The binder covers a patch of a bacterial thioesterase where helices meet a stretch of strand and loop, mixing hydrophobic side chains with several lysines. It is an antibody Fv, numbered sequentially along each chain. All structures and binding changes here are computational predictions, not observations.

Target: MKSTTEINVRFSDCDPMGHVNNANYFTYMEQARVVFFKNFYDLPTEGHVGPETFPFILAEISCRFLKPVFVDQNLVVHLRVSEVKNSSFFFEYELKEKSTGDLAATGKSAQVYYDYKIGKPMPLPKEFREKLLR

Starting binder: VH: EVQLVESGGGLVQPGGSLRLSCATSGFTFSEHIMSWVRQPPGKALEWLGFIRGIGNSDTTEYSASVKGRFSISRDNSQSILYLQMNTLRAEDSATYYCARLLYPPYEGEYWGQGTSVTVSS VL: DIVMTQSPSSLAVSAGEKVTMSCKSSQSLYNKIKFVNELAWYQQKPGQSPKLLIYWADYRASGVPDRFTGSGSGTDFTLTINGVQAEDLAVYYCKQTYKGQTFGGGTKLELK

Co-folded model of the target and the binder:
Amino acid sequence: MKSTTEINVRFSDCDPMGHVNNANYFTYMEQARVVFFKNFYDLPTEGHVGPETFPFILAEISCRFLKPVFVDQNLVVHLRVSEVKNSSFFFEYELKEKSTGDLAATGKSAQVYYDYKIGKPMPLPKEFREKLLR
Amino acid sequence: EVQLVESGGGLVQPGGSLRLSCATSGFTFSEHIMSWVRQPPGKALEWLGFIRGIGNSDTTEYSASVKGRFSISRDNSQSILYLQMNTLRAEDSATYYCARLLYPPYEGEYWGQGTSVTVSS
Amino acid sequence: DIVMTQSPSSLAVSAGEKVTMSCKSSQSLYNKIKFVNELAWYQQKPGQSPKLLIYWADYRASGVPDRFTGSGSGTDFTLTINGVQAEDLAVYYCKQTYKGQTFGGGTKLELK
Repeated sequence: MKSTTEINVRFSDCDPMGHVNNANYFTYMEQARVVFFKNFYDLPTEGHVGPETFPFILAEISCRFLKPVFVDQNLVVHLRVSEVKNSSFFFEYELKEKSTGDLAATGKSAQVYYDYKIGKPMPLPKEFREKLLR
Repeated sequence: EVQLVESGGGLVQPGGSLRLSCATSGFTFSEHIMSWVRQPPGKALEWLGFIRGIGNSDTTEYSASVKGRFSISRDNSQSILYLQMNTLRAEDSATYYCARLLYPPYEGEYWGQGTSVTVSS
Repeated sequence: DIVMTQSPSSLAVSAGEKVTMSCKSSQSLYNKIKFVNELAWYQQKPGQSPKLLIYWADYRASGVPDRFTGSGSGTDFTLTINGVQAEDLAVYYCKQTYKGQTFGGGTKLELK
């Protein structure tokens, strides 16, 4: 399963050198995950999503910065499910400049299926796994 | 070896109070949800409530049948689970089990042998 | 409150036969966020504490023989024993975990 998210780069995203602060790439990847899970759960594209009910936790995230991005540029974030294990599933991200198609950054994240009530990882349910792999 | 041993059961008058203990060993007690379940003689099991682990601030939930009368607490340093029972009624007569109920149960579920409570005048 | 109704209250079968028993809930136990039915089955042999057999309606717990199979979704659930053995004499309980926890009334299995 995959999703696409468009990001409008703002002045507040940029550092004094005029390009996107590296920390904001992680914020863009987070926005991409929100879009992915809205599609995954068939939720409205607009409106608030309550975060406390989702059955997973972010265990690891990384980003490789390839090309600087500047104010008023637009990014397109391509997110795909790259691997599904017993209790964890993995995303890969490509962050491309919209007008040129240039690859600005790549990312990876690991999510663990998790029960917040018991405070422990759980095996991925069959139906959850199947939907991730569509 | 996971072990759960209940104690503190006995005969008590209606309107009285009783505190049950569950001594635990063989696992990291503070990290696990712990539950109380009772079974009246010859009747079905009834879940009473649980207490969450330290990662969720030891918060509790109760069944409607005992909410406001029963209180679950834990001593994480001694690995002991407690059930405080107040305003006891004849229908509270049962075998009381402490249990480590997991969900999903990939770490296993464990039940004590139970302790008997009889509420009678 | 979610009401759990089990049927039959008891049944008797010969060893080697197939047994089915029913558990019905007053509301759906399907968790749309977790993608699971929050229903478990327990076995309680005489004089013993309960033992988990099935979780999430159709997932077999570790060490449980293949002859035990859970099925169903939403409000209707079934426990099946394919080839009943003498050691299967017990009361079987379903339990919902969707909102609080509630056991059913039990189904007592006897051998003829």

Each step is compared with the reference, the best design so far.

## Step 1: Heavy-chain 104

Which direction does predicted binding move with heavy-chain P104L? Sharply downward. Pro104, in CDR-H3, rests against the target's Met122, whereas leucine lies against Ile118 and Lys120. Proline's rigid ring may hold the loop in a shape that suits this surface.

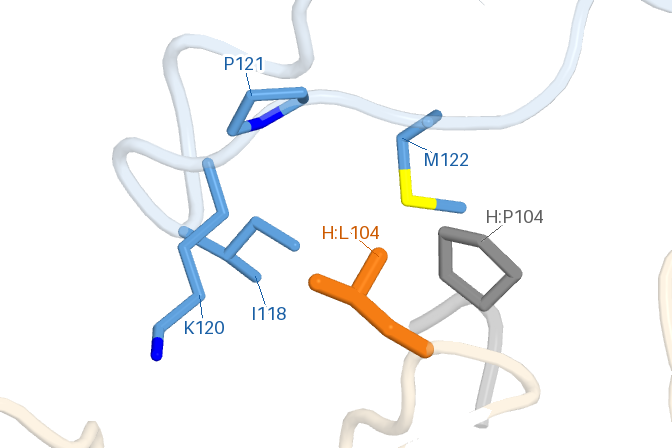
Heavy-chain P104L near target Ile118, Lys120 and Met122, with the old binder overlaid on the new pose (old side chain gray, new orange, target blue). Here and below, any dashes link polar atoms that lie close in one sampled model; the text follows the consensus of the predictions, so the two can differ.

## Step 2: CDR-H2 and CDR-L2

Would heavy-chain R52Y/N56K with light-chain Y59V leave predicted binding unaffected? Yes, essentially. Tyr52 settles against the target's Lys117, which arginine only grazed, and position 56 stays peripheral. Val59 gives up tyrosine's hydrogen bond to the target's Lys126 backbone. Gains and losses may cancel, and the reference stays.

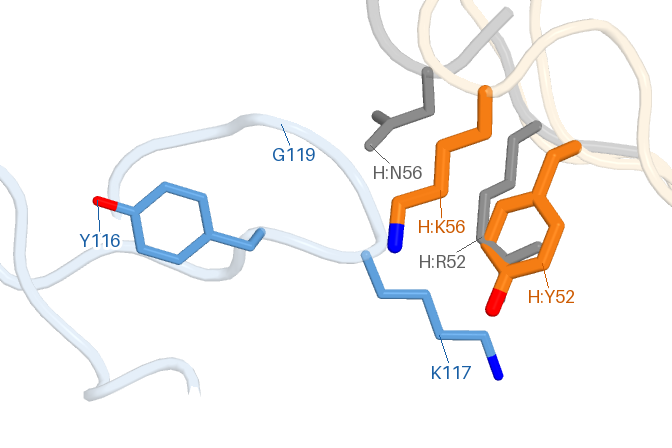
Heavy-chain R52Y/N56K near target Tyr116, Lys117 and Gly119.

## Step 3: CDR-H1, CDR-H3 and CDR-L2

What does heavy-chain E31F/Y103L with light-chain W56F do to predicted affinity? It lowers it greatly, and the binder has no reliable placement. Glu31 and Tyr103 only skim the target in the reference, while Trp56 covers its Met122 and Pro125. The smaller ring is a plausible cause, but is not tested alone.

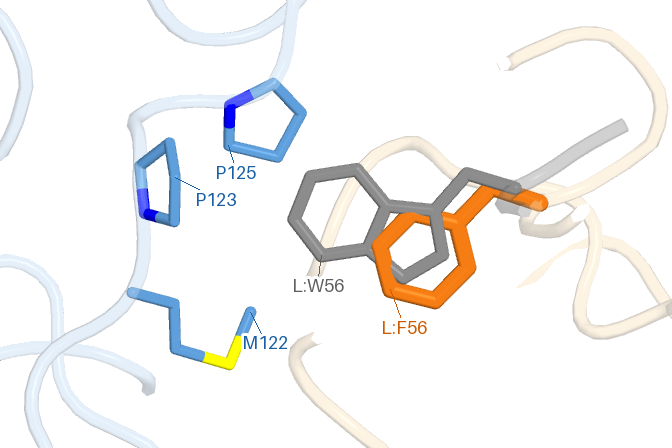
Light-chain W56F near target Met122, Pro123 and Pro125.

## Step 4: CDR-H3, CDR-L1 and CDR-L2

Does heavy-chain Y103P with light-chain I33E/Y59F gain or lose predicted affinity? It loses heavily, again without a trustworthy pose. In the reference, light-chain Ile33 sits against the target's Tyr41 and Pro55, probably a poor home for a charge. Phe59 also lacks tyrosine's hydroxyl, and proline constrains CDR-H3, so the cause remains open.

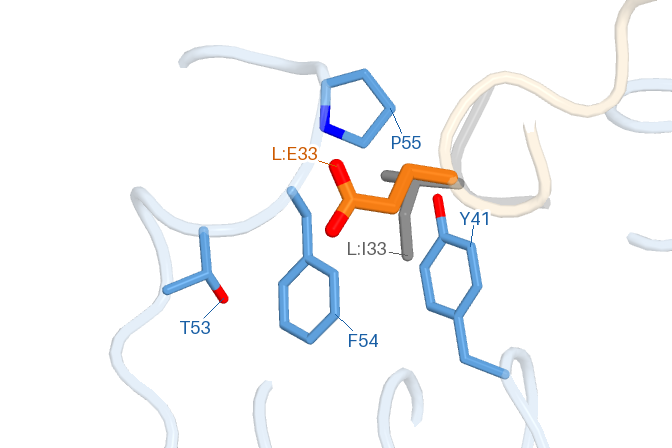
Light-chain I33E near target Tyr41, Thr53, Phe54 and Pro55.

## Step 5: Heavy-chain 33

Which way does heavy-chain I33E move modelled binding? Downward. Isoleucine lies against the target's Ile118, while glutamate finds no stable partner, suggesting a need for hydrophobic contact. Elsewhere, heavy-chain Phe50 leaves the target's Lys117, and light-chain Lys34 loses its salt bridge to Asp115, although light-chain Asp58 gains one to Lys126.

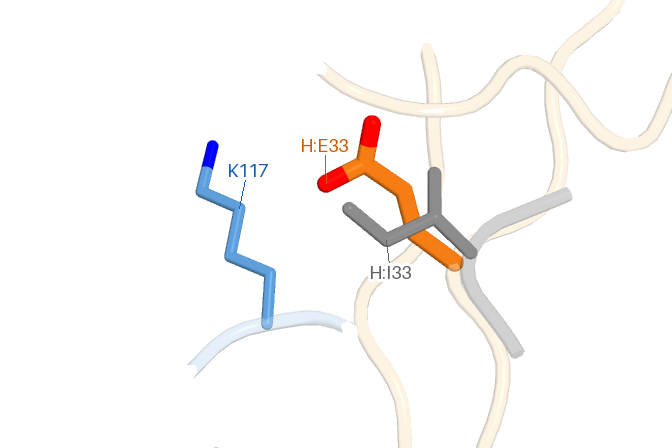
Heavy-chain I33E near target Lys117, with the old binder overlaid on the new pose.

## Step 6: Light-chain 56

Is it true that light-chain W56Y leaves computed binding unaffected? No, it drops steeply. Tryptophan spans the target's Met122 and Pro125, but tyrosine keeps only Met122. Heavy-chain Phe50 also loses contact with the target's Lys117. The larger double ring seems necessary to cover both hydrophobic partners.

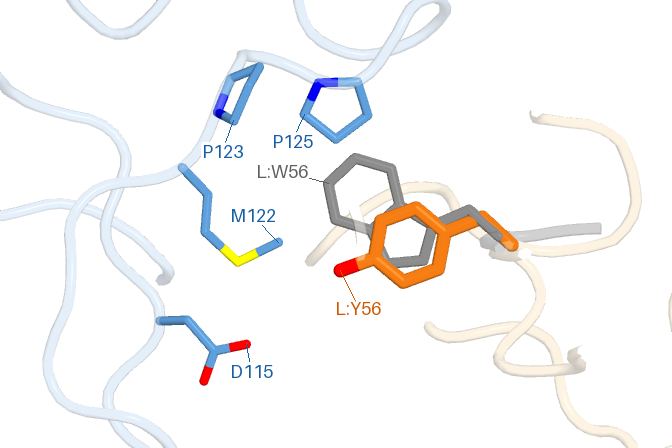
Light-chain W56Y near target Asp115, Met122, Pro123 and Pro125.

## Step 7: CDR-H3 and CDR-L1

What does heavy-chain Y103S with light-chain K32R/F35V do to expected affinity? It raises it, and all three edits enter the reference. Arg32 hydrogen-bonds to the backbone of the target's Tyr41, a residue lysine only brushed. Val35 keeps the target's Glu127 and Phe128 but gives up phenylalanine's contacts with Phe40, Tyr41 and Lys131.

Ser103 drops tyrosine's faint contacts, heavy-chain Pro104 gains the target's Ile118, and both the Phe50 contact and light-chain Tyr30's hydrogen bond to Glu127 disappear. Arginine's new bond may help, but no edit can be credited separately.

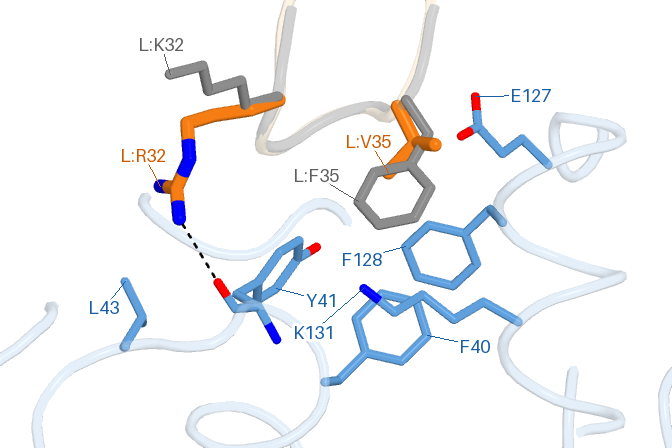
Light-chain K32R/F35V near target Phe40, Tyr41, Glu127, Phe128 and Lys131.

## Step 8: Heavy-chain 104 to 106

Does heavy-chain P104V/P105I/Y106F gain or lose modelled affinity? It loses a great deal. Val104 abandons the target's Ile118, Lys120 and Met122, while Ile105 retains Met122 and Pro123. Phe106 touches more residues but loses tyrosine's hydrogen bond to the target's Pro121 backbone. Extra hydrophobic contact apparently cannot replace that bond and the prolines' rigidity.

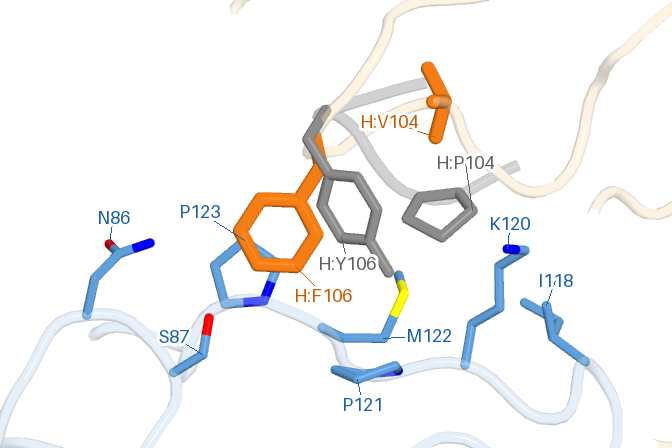
Heavy-chain P104V/Y106F near target Ile118, Lys120, Pro121, Met122 and Pro123.

## Step 9: Light-chain 35

Which direction does predicted binding move with light-chain V35M? Upward, and the edit is carried forward. Methionine keeps valine's contacts with the target's Glu127 and Phe128 and also reaches Phe40 and Tyr41. Light-chain Tyr30 regains its hydrogen bond to Glu127. A long, flexible hydrophobic side chain probably fills this aromatic site better than valine.

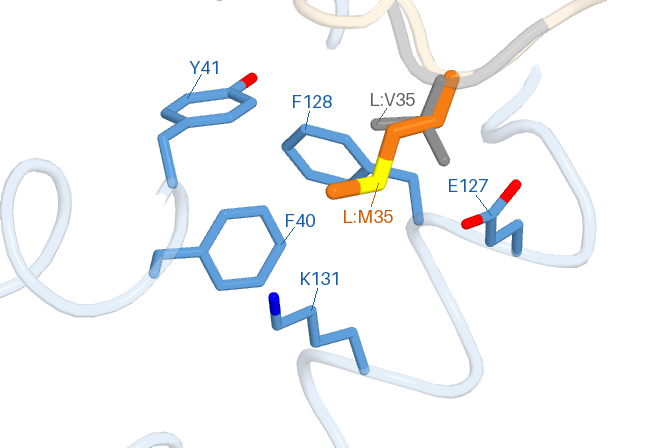
Light-chain V35M near target Phe40, Tyr41, Glu127 and Phe128.

## Step 10: CDR-H3 and CDR-L1

Would heavy-chain P104R/P105L with light-chain R32K leave expected binding unaffected? No, it falls sharply. Arg104 brings positive charge beside the target's Lys120, and both it and Leu105 lose the prolines' contact with Met122. Lys32 drops the hydrogen bond to the target's Tyr41, and heavy-chain Tyr106 leaves Pro121. Repulsion and lost contacts may both contribute.

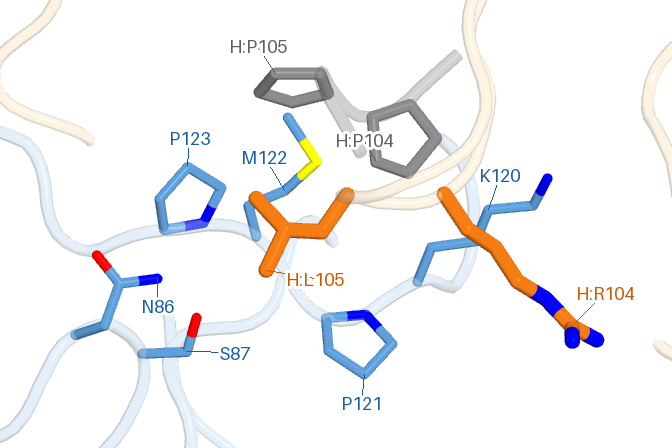
Heavy-chain P104R/P105L near target Lys120, Pro121, Met122 and Pro123.

## Step 11: Light-chain 59

What does light-chain Y59K do to computed affinity? It lowers it greatly. Tyrosine lies along the target's Lys126 and hydrogen-bonds to its backbone, while lysine makes no lasting contact. Since valine is tolerated here alongside other edits in step 2, positive charge near Lys126 may matter beyond the lost bond.

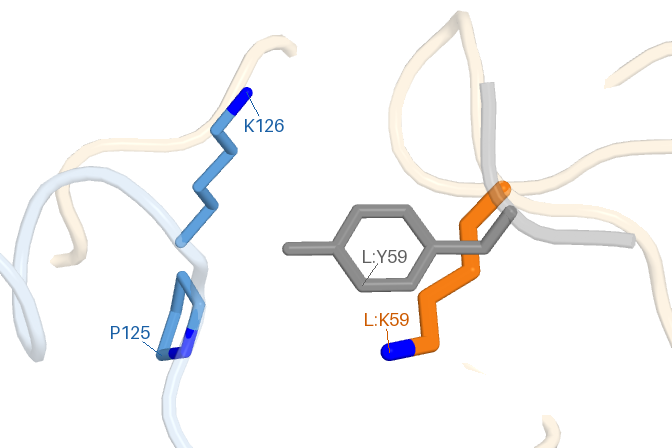
Light-chain Y59K near target Pro125 and Lys126.

## Step 12: Three heavy-chain loops

Does heavy-chain I33L/R52N/P104D gain or lose predicted affinity? It loses affinity. Leu33 leaves the target's Ile118 and merely brushes Lys117, as position 52 does before and after. Asp104 loosens proline's contact with Lys120 and Met122, forming no salt bridge despite its charge. Heavy-chain Tyr106 switches its hydrogen bond from the target's Pro121 to Asn86. Poorer fit at 33 and 104 could explain the decline.

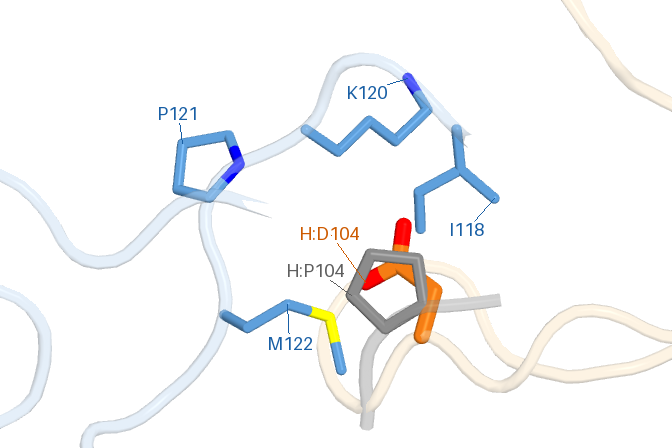
Heavy-chain P104D near target Ile118, Lys120, Pro121 and Met122.

## Step 13: Light-chain 36

Which way does light-chain V36I move modelled binding? Nowhere; it stays about flat. Both side chains rest on the target's Pro125, and the extra carbon finds no new partner. The reference keeps valine.

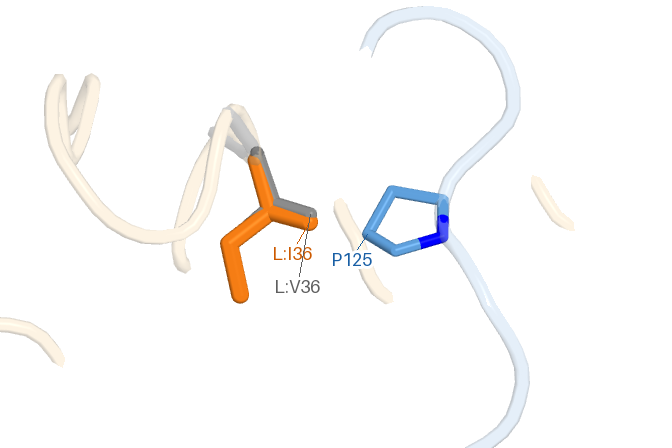
Light-chain V36I near target Pro125.

## Step 14: Light-chain 59

Is it true that light-chain Y59R leaves predicted binding unaffected? No, it drops steeply. The binder shifts, and arginine grazes the target's Ile118 instead of holding Lys126. Light-chain Ile33 gains the target's Phe54, but heavy-chain Pro105 loses Met122 and Pro123, and Tyr106 loses its bond to Pro121. As with lysine, positive charge seems unwelcome here.

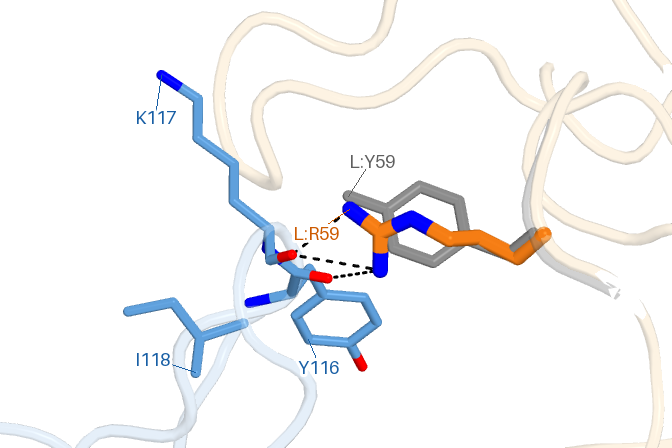
Light-chain Y59R near target Tyr116, Lys117 and Ile118, with the old binder overlaid on the new pose.

## Step 15: Heavy-chain 32

What does heavy-chain H32T do to expected affinity? Nothing meaningful, and the reference stays. Histidine has only a glancing contact with the target's Lys120 in the reference, so threonine's lack of one probably costs little.

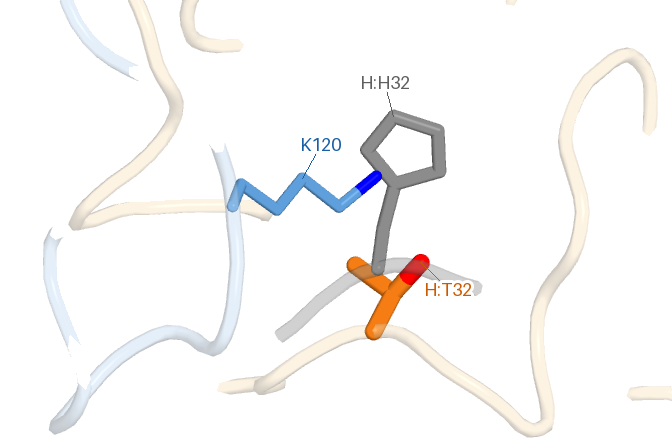
Heavy-chain H32T near target Lys120.

## What the target wants

The best design comes from step 9 and carries heavy-chain Y103S and light-chain K32R/F35M relative to the start. It is predicted to bind better, with a confidently modelled interface.

Final binder: VH: EVQLVESGGGLVQPGGSLRLSCATSGFTFSEHIMSWVRQPPGKALEWLGFIRGIGNSDTTEYSASVKGRFSISRDNSQSILYLQMNTLRAEDSATYYCARLLSPPYEGEYWGQGTSVTVSS VL: DIVMTQSPSSLAVSAGEKVTMSCKSSQSLYNRIKMVNELAWYQQKPGQSPKLLIYWADYRASGVPDRFTGSGSGTDFTLTINGVQAEDLAVYYCKQTYKGQTFGGGTKLELK

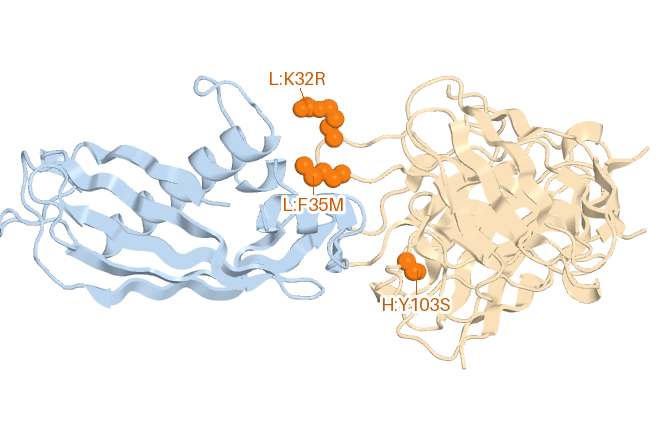
The final complex, with the target pale blue, the binder pale orange and side chains that differ from the start as orange spheres.

On the light chain, the predictions favor methionine over valine at 35, among the target's Phe40, Tyr41 and Phe128, and tryptophan at 56, across Met122 and Pro125. Valine or isoleucine serves at 36. The favored design also has hydrophobic Ile33, Lys34 paired with the target's Asp115, and Tyr30, Arg32 and Tyr59 hydrogen-bonding to Glu127, Tyr41 and Lys126 respectively.

On the heavy chain, they favor Ile33 against the target's Ile118 and Pro104 against Met122. Pro105, Tyr106's bond to the target's Pro121 backbone and Glu107's salt bridge to Lys120 complete that side, though none is tested alone.

The predictions argue against positive charge at light-chain 59, a smaller ring at light-chain 56, glutamate at heavy-chain 33 and replacing heavy-chain Pro104.